Client: The target is a phosphoesterase from a Syntrophomonadaceae bacterium.

Target sequence: MRILVLGDTHGRISIVTKVLQQQRFDYMLFTGDFIADAVKISAKLGVKYKGVRGNCDPKTGEEEQIIELDGKRFYIIHGHQYAVKKGYSLLSRRGREVNADAVVCGHTHVSYCKQIDGMWLINPGSPSFPRRSASSYAIVETNGGAIYPNIIEF

Starting minibinder sequence: QLRLPPLDSSASLAEREAVLRENLARMRAAGVELSEDQIEHAREYVREGSGGAEELLESYIENHKLYVEASQ

Predicted structure:
């Protein structure tokens, strides 16, 4: 399974959709800011998605979601709720509380991808408004009951 | 159309913050009210000096127009 992970587009999607337009994805996870961008990206790429609202989104919709993909539990949250700009310890604890195989977040506009005590923590960064990093997104591949996340810079 | 003057990347932090405040006031006067989180996001770009605050605000102006249209 090939899963696209995006977030923190803040209304600018044209460059990232051009970069991705010749790729195929089975699913998209969208981490917020702006959840309305996920609708447009989904339509342009022909990919279904689950998304959460970020702190800059209207106060409607889900703040967090859990989805099973290829037998793995993905916990999706923007991350401002757990102060991810100050580090990932609080969010990692939440991920373990909900038995996540992978935690997918955003908010920082800085990519991050590490496995912590058997659980992946993935932040795709921002394709549109990066901070201290290149423009980025993430691709998560699932195969044989394993998760293979990668940050892609462009 | 609402236009925002570009931020001078060589300006002091105080000057950049003053331009941001002026831009936010112009947006309010034009009926574009940002959330406190959106405003703080723009302030973070100004503090870092990385550039892009005006492009972020322009994206928020454009998104505000689409949100109003979708709500009608």

Consultant: Every structure and outcome here comes from a prediction, with no binding measurements behind it.

Client: Suppose someone swaps Q38F, E44M, E48N and L66Y into the binder. Is that an upgrade for binding?

Consultant: No, a large predicted downgrade from the baseline, the best design so far. The variant has no reliable placement on the target. In the baseline, Q38 hydrogen-bonds to the backbone of target C56, E44 forms salt bridges with target K85 and R131, and E48 with target R131 and R132. L66 only grazes the target. Removing both acids from this positive patch is a plausible cause, though no substitution is isolated.

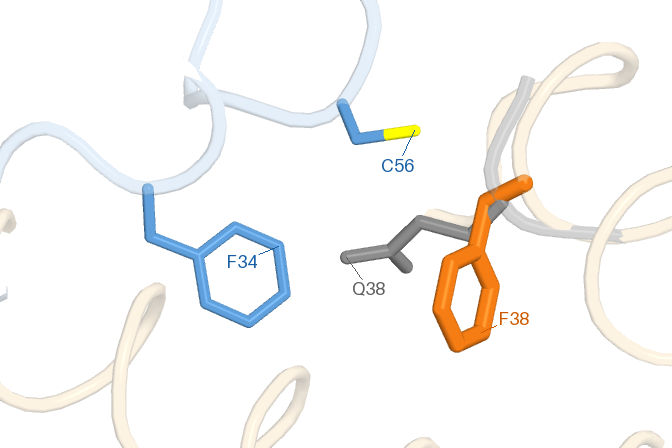
Q38F beside target F34 and C56, with the old side chain gray, the new one orange and target residues blue. These views use one predicted model apiece and draw its polar contacts as dashes; the text follows the consensus of the predictions, so the two can differ.

Client: Tell me whether D37H with L56A leaves binding better or worse than the baseline.

Consultant: Much worse, by prediction, with no dependable bound arrangement. The binder's D37 rests against target N55, and its L56 against target H10 and F129. Alanine probably leaves a gap beside those rings, but the histidine could also contribute.

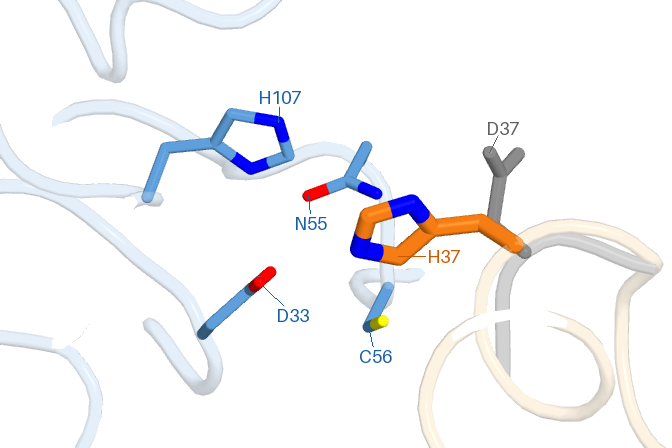
D37H near target D33, N55, C56 and H107, with the variant overlaid on the earlier design's pose.

Client: Would a variant with E44R and S59N be preferred for engaging the target?

Consultant: No, the baseline is predicted to bind far better, and the variant's position is uncertain. E44R puts a positive charge where an acid pairs with target K85 and R131, so repulsion is likely. S59N also enlarges a small side chain that hydrogen-bonds to the backbone of target H10.

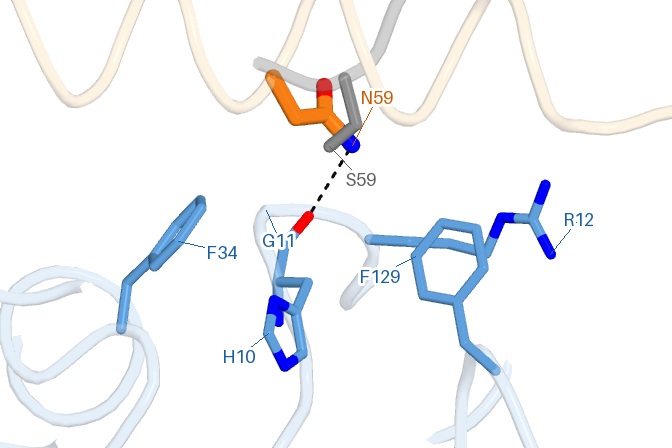
S59N among target H10, G11, R12, F34 and F129.

Client: True or false: D37T, H41Y, G52L and E55R together boost affinity.

Consultant: False; predicted affinity stays about level. Like the histidine, the binder's Y41 contacts target H10 and H109, and it adds hydrogen bonds to target D33, N55 and H107. T37 extends its reach to target C56, and L52 settles against target F129. However, R55 only brushes target F129, where the glutamate sits firmly, and the binder's Q38 loses its backbone hydrogen bond. Gains and losses may cancel.

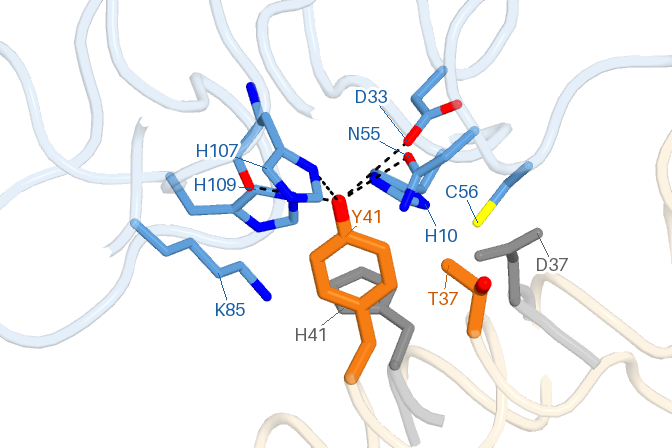
H41Y and D37T with target H10, D33, N55, C56, K85, H107 and H109.

Client: Assess whether L56F with E58R damages binding.

Consultant: It does; modelled binding suffers badly, and no convincing complex emerges. The binder's L56 fits against target H10 and F129, where a rigid ring may be too bulky. E58 is only marginally in contact with target R12, but an arginine there would bring like charges close.

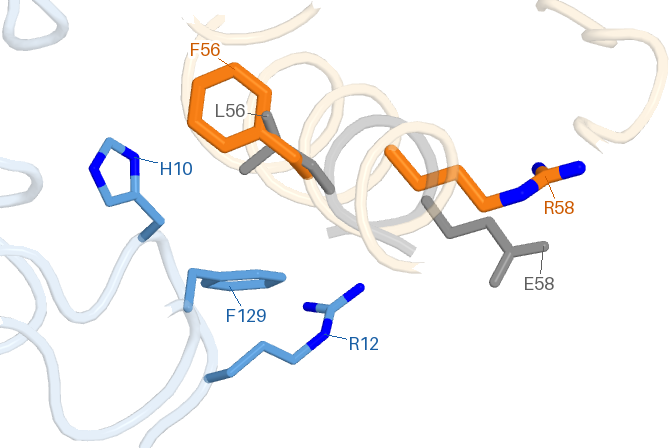
L56F and E58R near target H10, R12 and F129.

Client: Suppose D37Y, H41V, L56W and S59Q go in. Is that an upgrade?

Consultant: No, a steep predicted downgrade, with no trustworthy placement. Valine cannot make the side-chain hydrogen bond that the binder's H41 forms with target H109. The other substitutions all add bulk at existing contacts, by target N55, H10 and F129, so crowding is a reasonable guess.

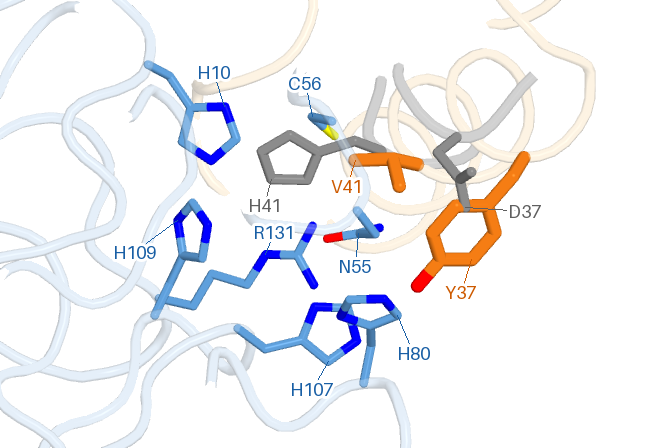
D37Y and H41V near target H10, N55, C56, H107 and H109, with the variant overlaid on the earlier design's pose.

Client: Does Y60R with Y67E leave binding better or worse?

Consultant: Far worse in the prediction, which cannot settle on a binding position. The binder's Y60 lies against target H10 and F34 and hydrogen-bonds to that histidine, while Y67 covers target P58. Charged side chains are probably poor replacements for rings on these largely nonpolar surfaces.

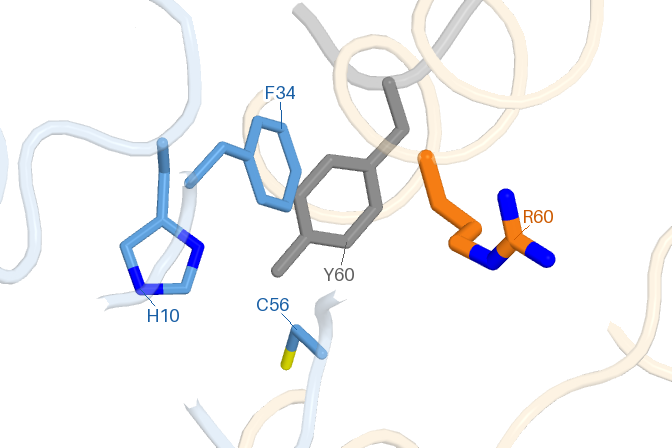
Y60R beside target H10, F34 and C56.

Client: Would a variant with Y45F and N63L be preferred over the baseline?

Consultant: Yes, it is predicted to bind better, and it becomes the baseline. The binder's F45 gives up the tyrosine's hydrogen bonds to target H109 and the F129 backbone, and lies against target F129 and R131. L63 meets target F34 as the asparagine does, but with a nonpolar side chain. Nearby, the binder's Y60 trades its contact with target H10 for target C56. Better hydrophobic matching may outweigh the lost hydrogen bonds, though neither substitution can be credited alone.

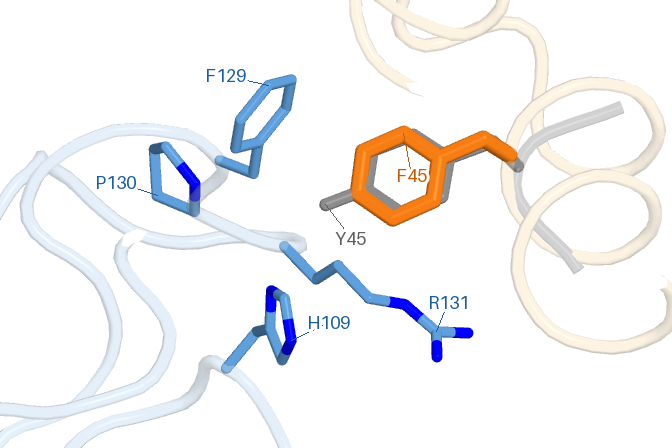
Y45F with target H109, F129, P130 and R131.

Client: True or false: D37H, Q38R, E55M and S59D raise affinity.

Consultant: False; computed affinity falls sharply, and the variant has no well-defined pose. E55M removes the binder's salt bridge with target R12. Q38R and S59D replace neutral side chains that hydrogen-bond to the target backbone at C56 and H10, and D37H alters the contact with target N55. Any of these could matter.

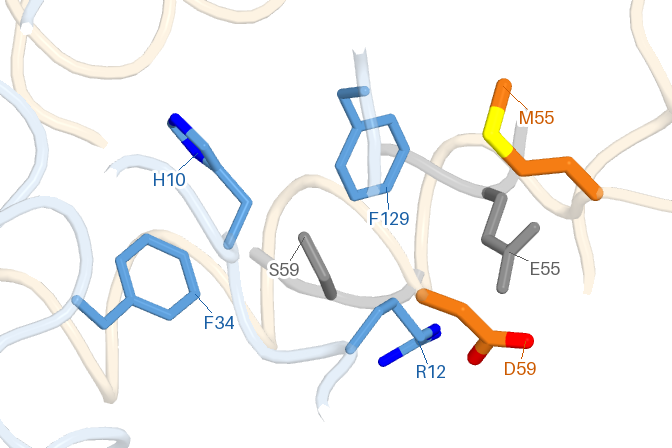
E55M and S59D near target H10, R12, F34 and F129, with the variant overlaid on the earlier design's pose.

Client: Assess whether L63I with Y67D harms binding.

Consultant: It does; predicted binding suffers. The binder's I63 keeps the contact with target F34 and adds target G11, but D67 makes no lasting contact, losing the tyrosine's hold on target P58. The binder's E55 also loses its salt bridge with target R12. These losses appear to outweigh a restored hydrogen bond from binder Y60 to target H10.

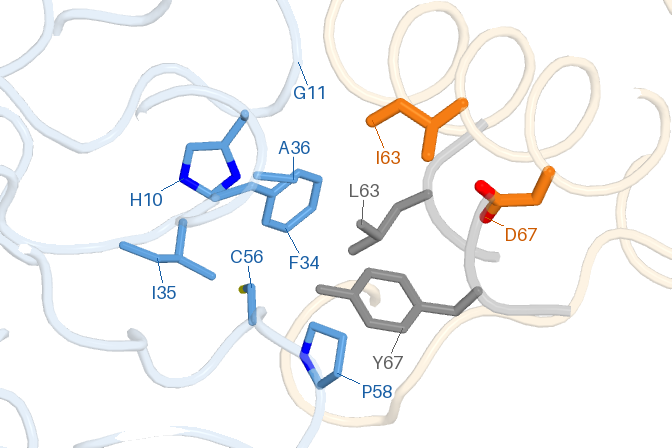
L63I and Y67D near target G11, F34, C56 and P58.

Client: Suppose someone swaps in F45L and E48V. Is that an upgrade?

Consultant: No, a major predicted downgrade, without a credible docked position. The binder's F45 lies against target F129 and R131, and leucine offers less flat surface. Valine cannot replace the salt bridges from E48 to target R131 and R132. Both substitutions plausibly loosen the grip on the same target loop.

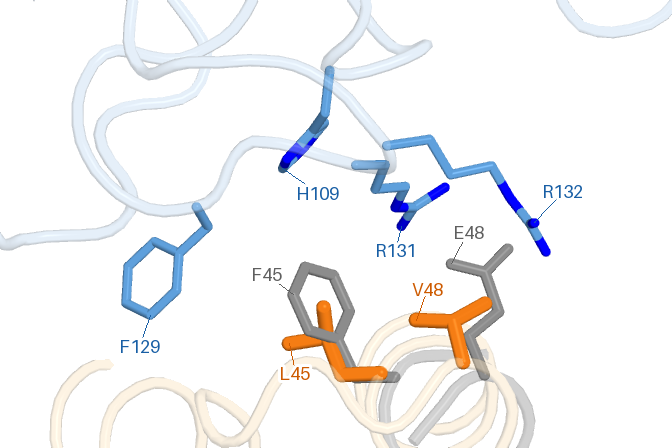
F45L and E48V with target H109, F129, R131 and R132.

Client: Tell me whether L63M with Y67K makes binding better or worse.

Consultant: Worse, as modelled. The binder's M63 touches target G11 as well as F34, but K67 fails to stay on target P58, and Y60 loses target C56. Here E55 keeps its salt bridge, so the loss of the tyrosine ring against the proline looks like a common factor with the Y67D variant. Position 63 changes in both, however.

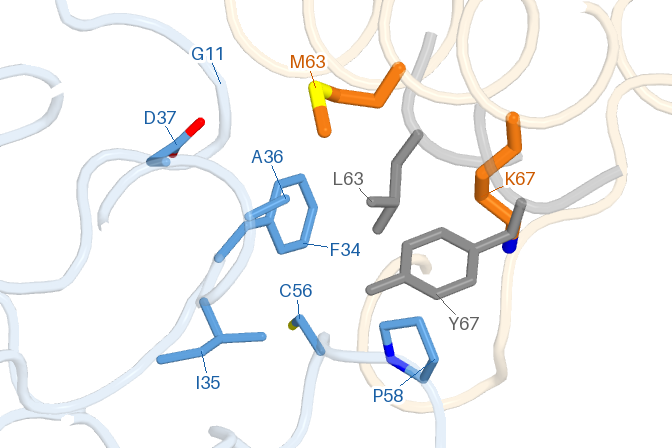
L63M and Y67K near target G11, F34, C56 and P58.

Client: Would a variant with H41E and E48D be preferred for engaging the target?

Consultant: Yes, its predicted binding is better, so both substitutions carry forward. The binder's E41 gives up the histidine's contacts with target H10 and C56, keeps a hydrogen bond to target H109 and gains a salt bridge with target K85. The shorter D48 still pairs with target R131, though no longer with R132. Binder Y60 also regains contact with target H10. Extra negative charge beside the lysine is a likely benefit, but it isn't tested separately.

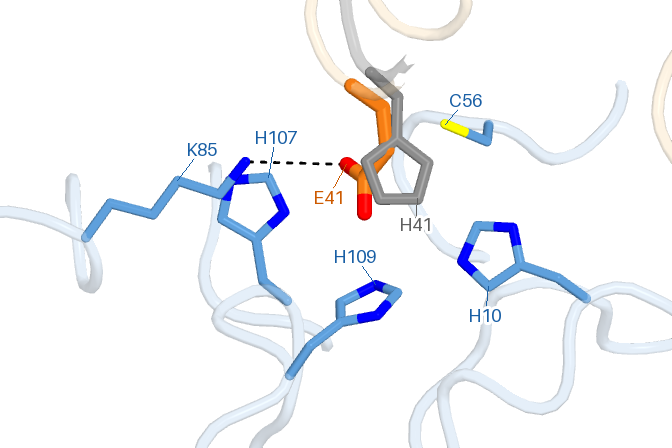
H41E among target H10, C56, K85, H107 and H109.

Client: True or false: L56V with Y60V boosts affinity.

Consultant: False; expected affinity drops heavily, and the binder's placement becomes unreliable. Its L56 and Y60 together cover target H10, F34, C56 and F129. Valine is probably too short to reach these surfaces, and its branching is less favorable in a helix.

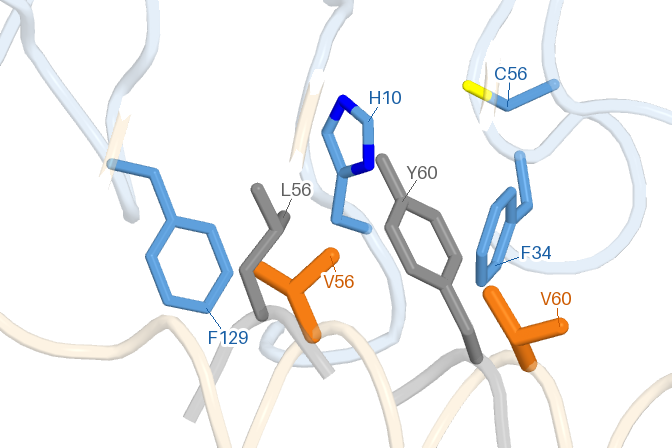
Y60V and L56V with target H10, F34, C56 and F129.

Client: Assess whether P5L, L56M, H64Y and L66A damage binding.

Consultant: They don't; predicted binding improves, and this is the new baseline. The binder's M56 stays against target F129 but releases target H10, while S59 gains a hydrogen bond to target R12 and contact with target F34. Positions 5, 64 and 66 have no persistent target contact before or after. Flexible methionine may let the helix settle better, but the contacts don't show which substitution is responsible.

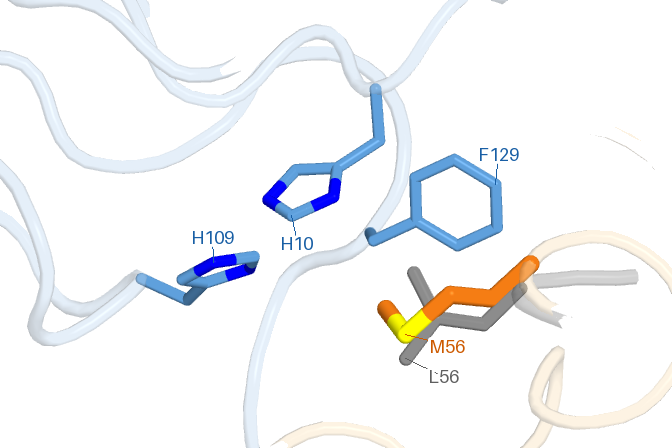
L56M beside target H10, H109 and F129.

Client: Suppose S35N, Q38V, E44Q and L63M go in. Is that an upgrade?

Consultant: No, a large predicted downgrade. The binder's N35 gains a hydrogen bond to the backbone of target N55, and M63 adds target A36 to its contacts. But V38 cannot keep the hydrogen bond to target C56, and neutral Q44 loses the salt bridges with target K85 and R131. Binder E41 also switches from that lysine to that arginine. Leaving target K85 unpaired may be especially costly.

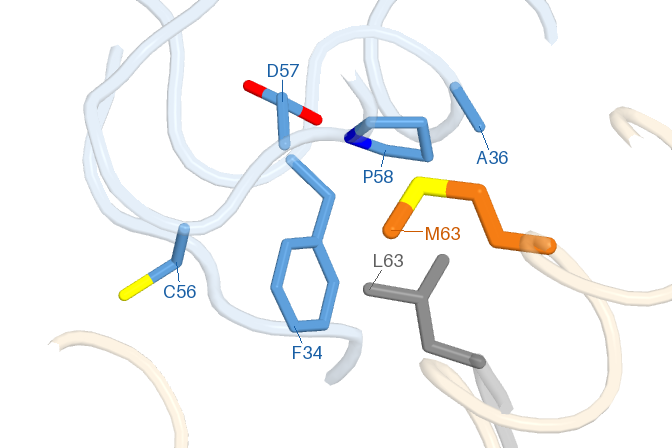
L63M near target F34, A36, C56, D57 and P58.

Client: Which design comes out best overall?

Consultant: The one carrying P5L, H41E, Y45F, E48D, L56M, N63L, H64Y and L66A. It has a confidently modelled interface and is predicted to bind far better than the start.

Its sequence: QLRLLPLDSSASLAEREAVLRENLARMRAAGVELSEDQIEEAREFVRDGSGGAEEMLESYIELYKAYVEASQ

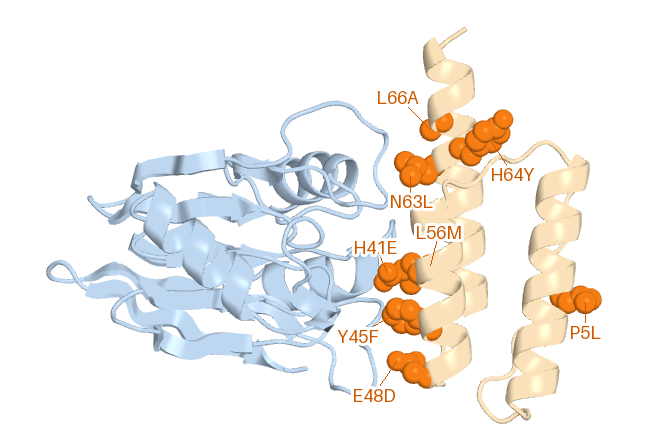
The whole final complex, with the target pale blue, the binder pale orange and side chains that differ from the start as orange spheres.

Client: What does this target want from a binder?

Consultant: The predictions favor acids facing its positive residues and nonpolar side chains covering its rings, although the substitutions come in groups, so each position's role is inferred.

On the binder's second helix, that means acids at 41, 44 and 48 for target K85 and R131, phenylalanine at 45 against target H109, F129 and R131, and glutamine at 38 for the backbone of target C56.

On the third helix, it means glutamate at 55 for target R12, methionine or leucine at 56 against target F129, and a small serine at 59 for target R12 and the H10 backbone. Tyrosine at 60, leucine at 63 and tyrosine at 67 cover target H10, F34, C56 and P58.

The predictions argue against removing the charge at 44 or 48, putting a short or aromatic side chain at 56, enlarging 59, or replacing the tyrosines at 60 and 67 with small or charged residues. Extra hydrogen bonds alone do not ensure better predicted binding.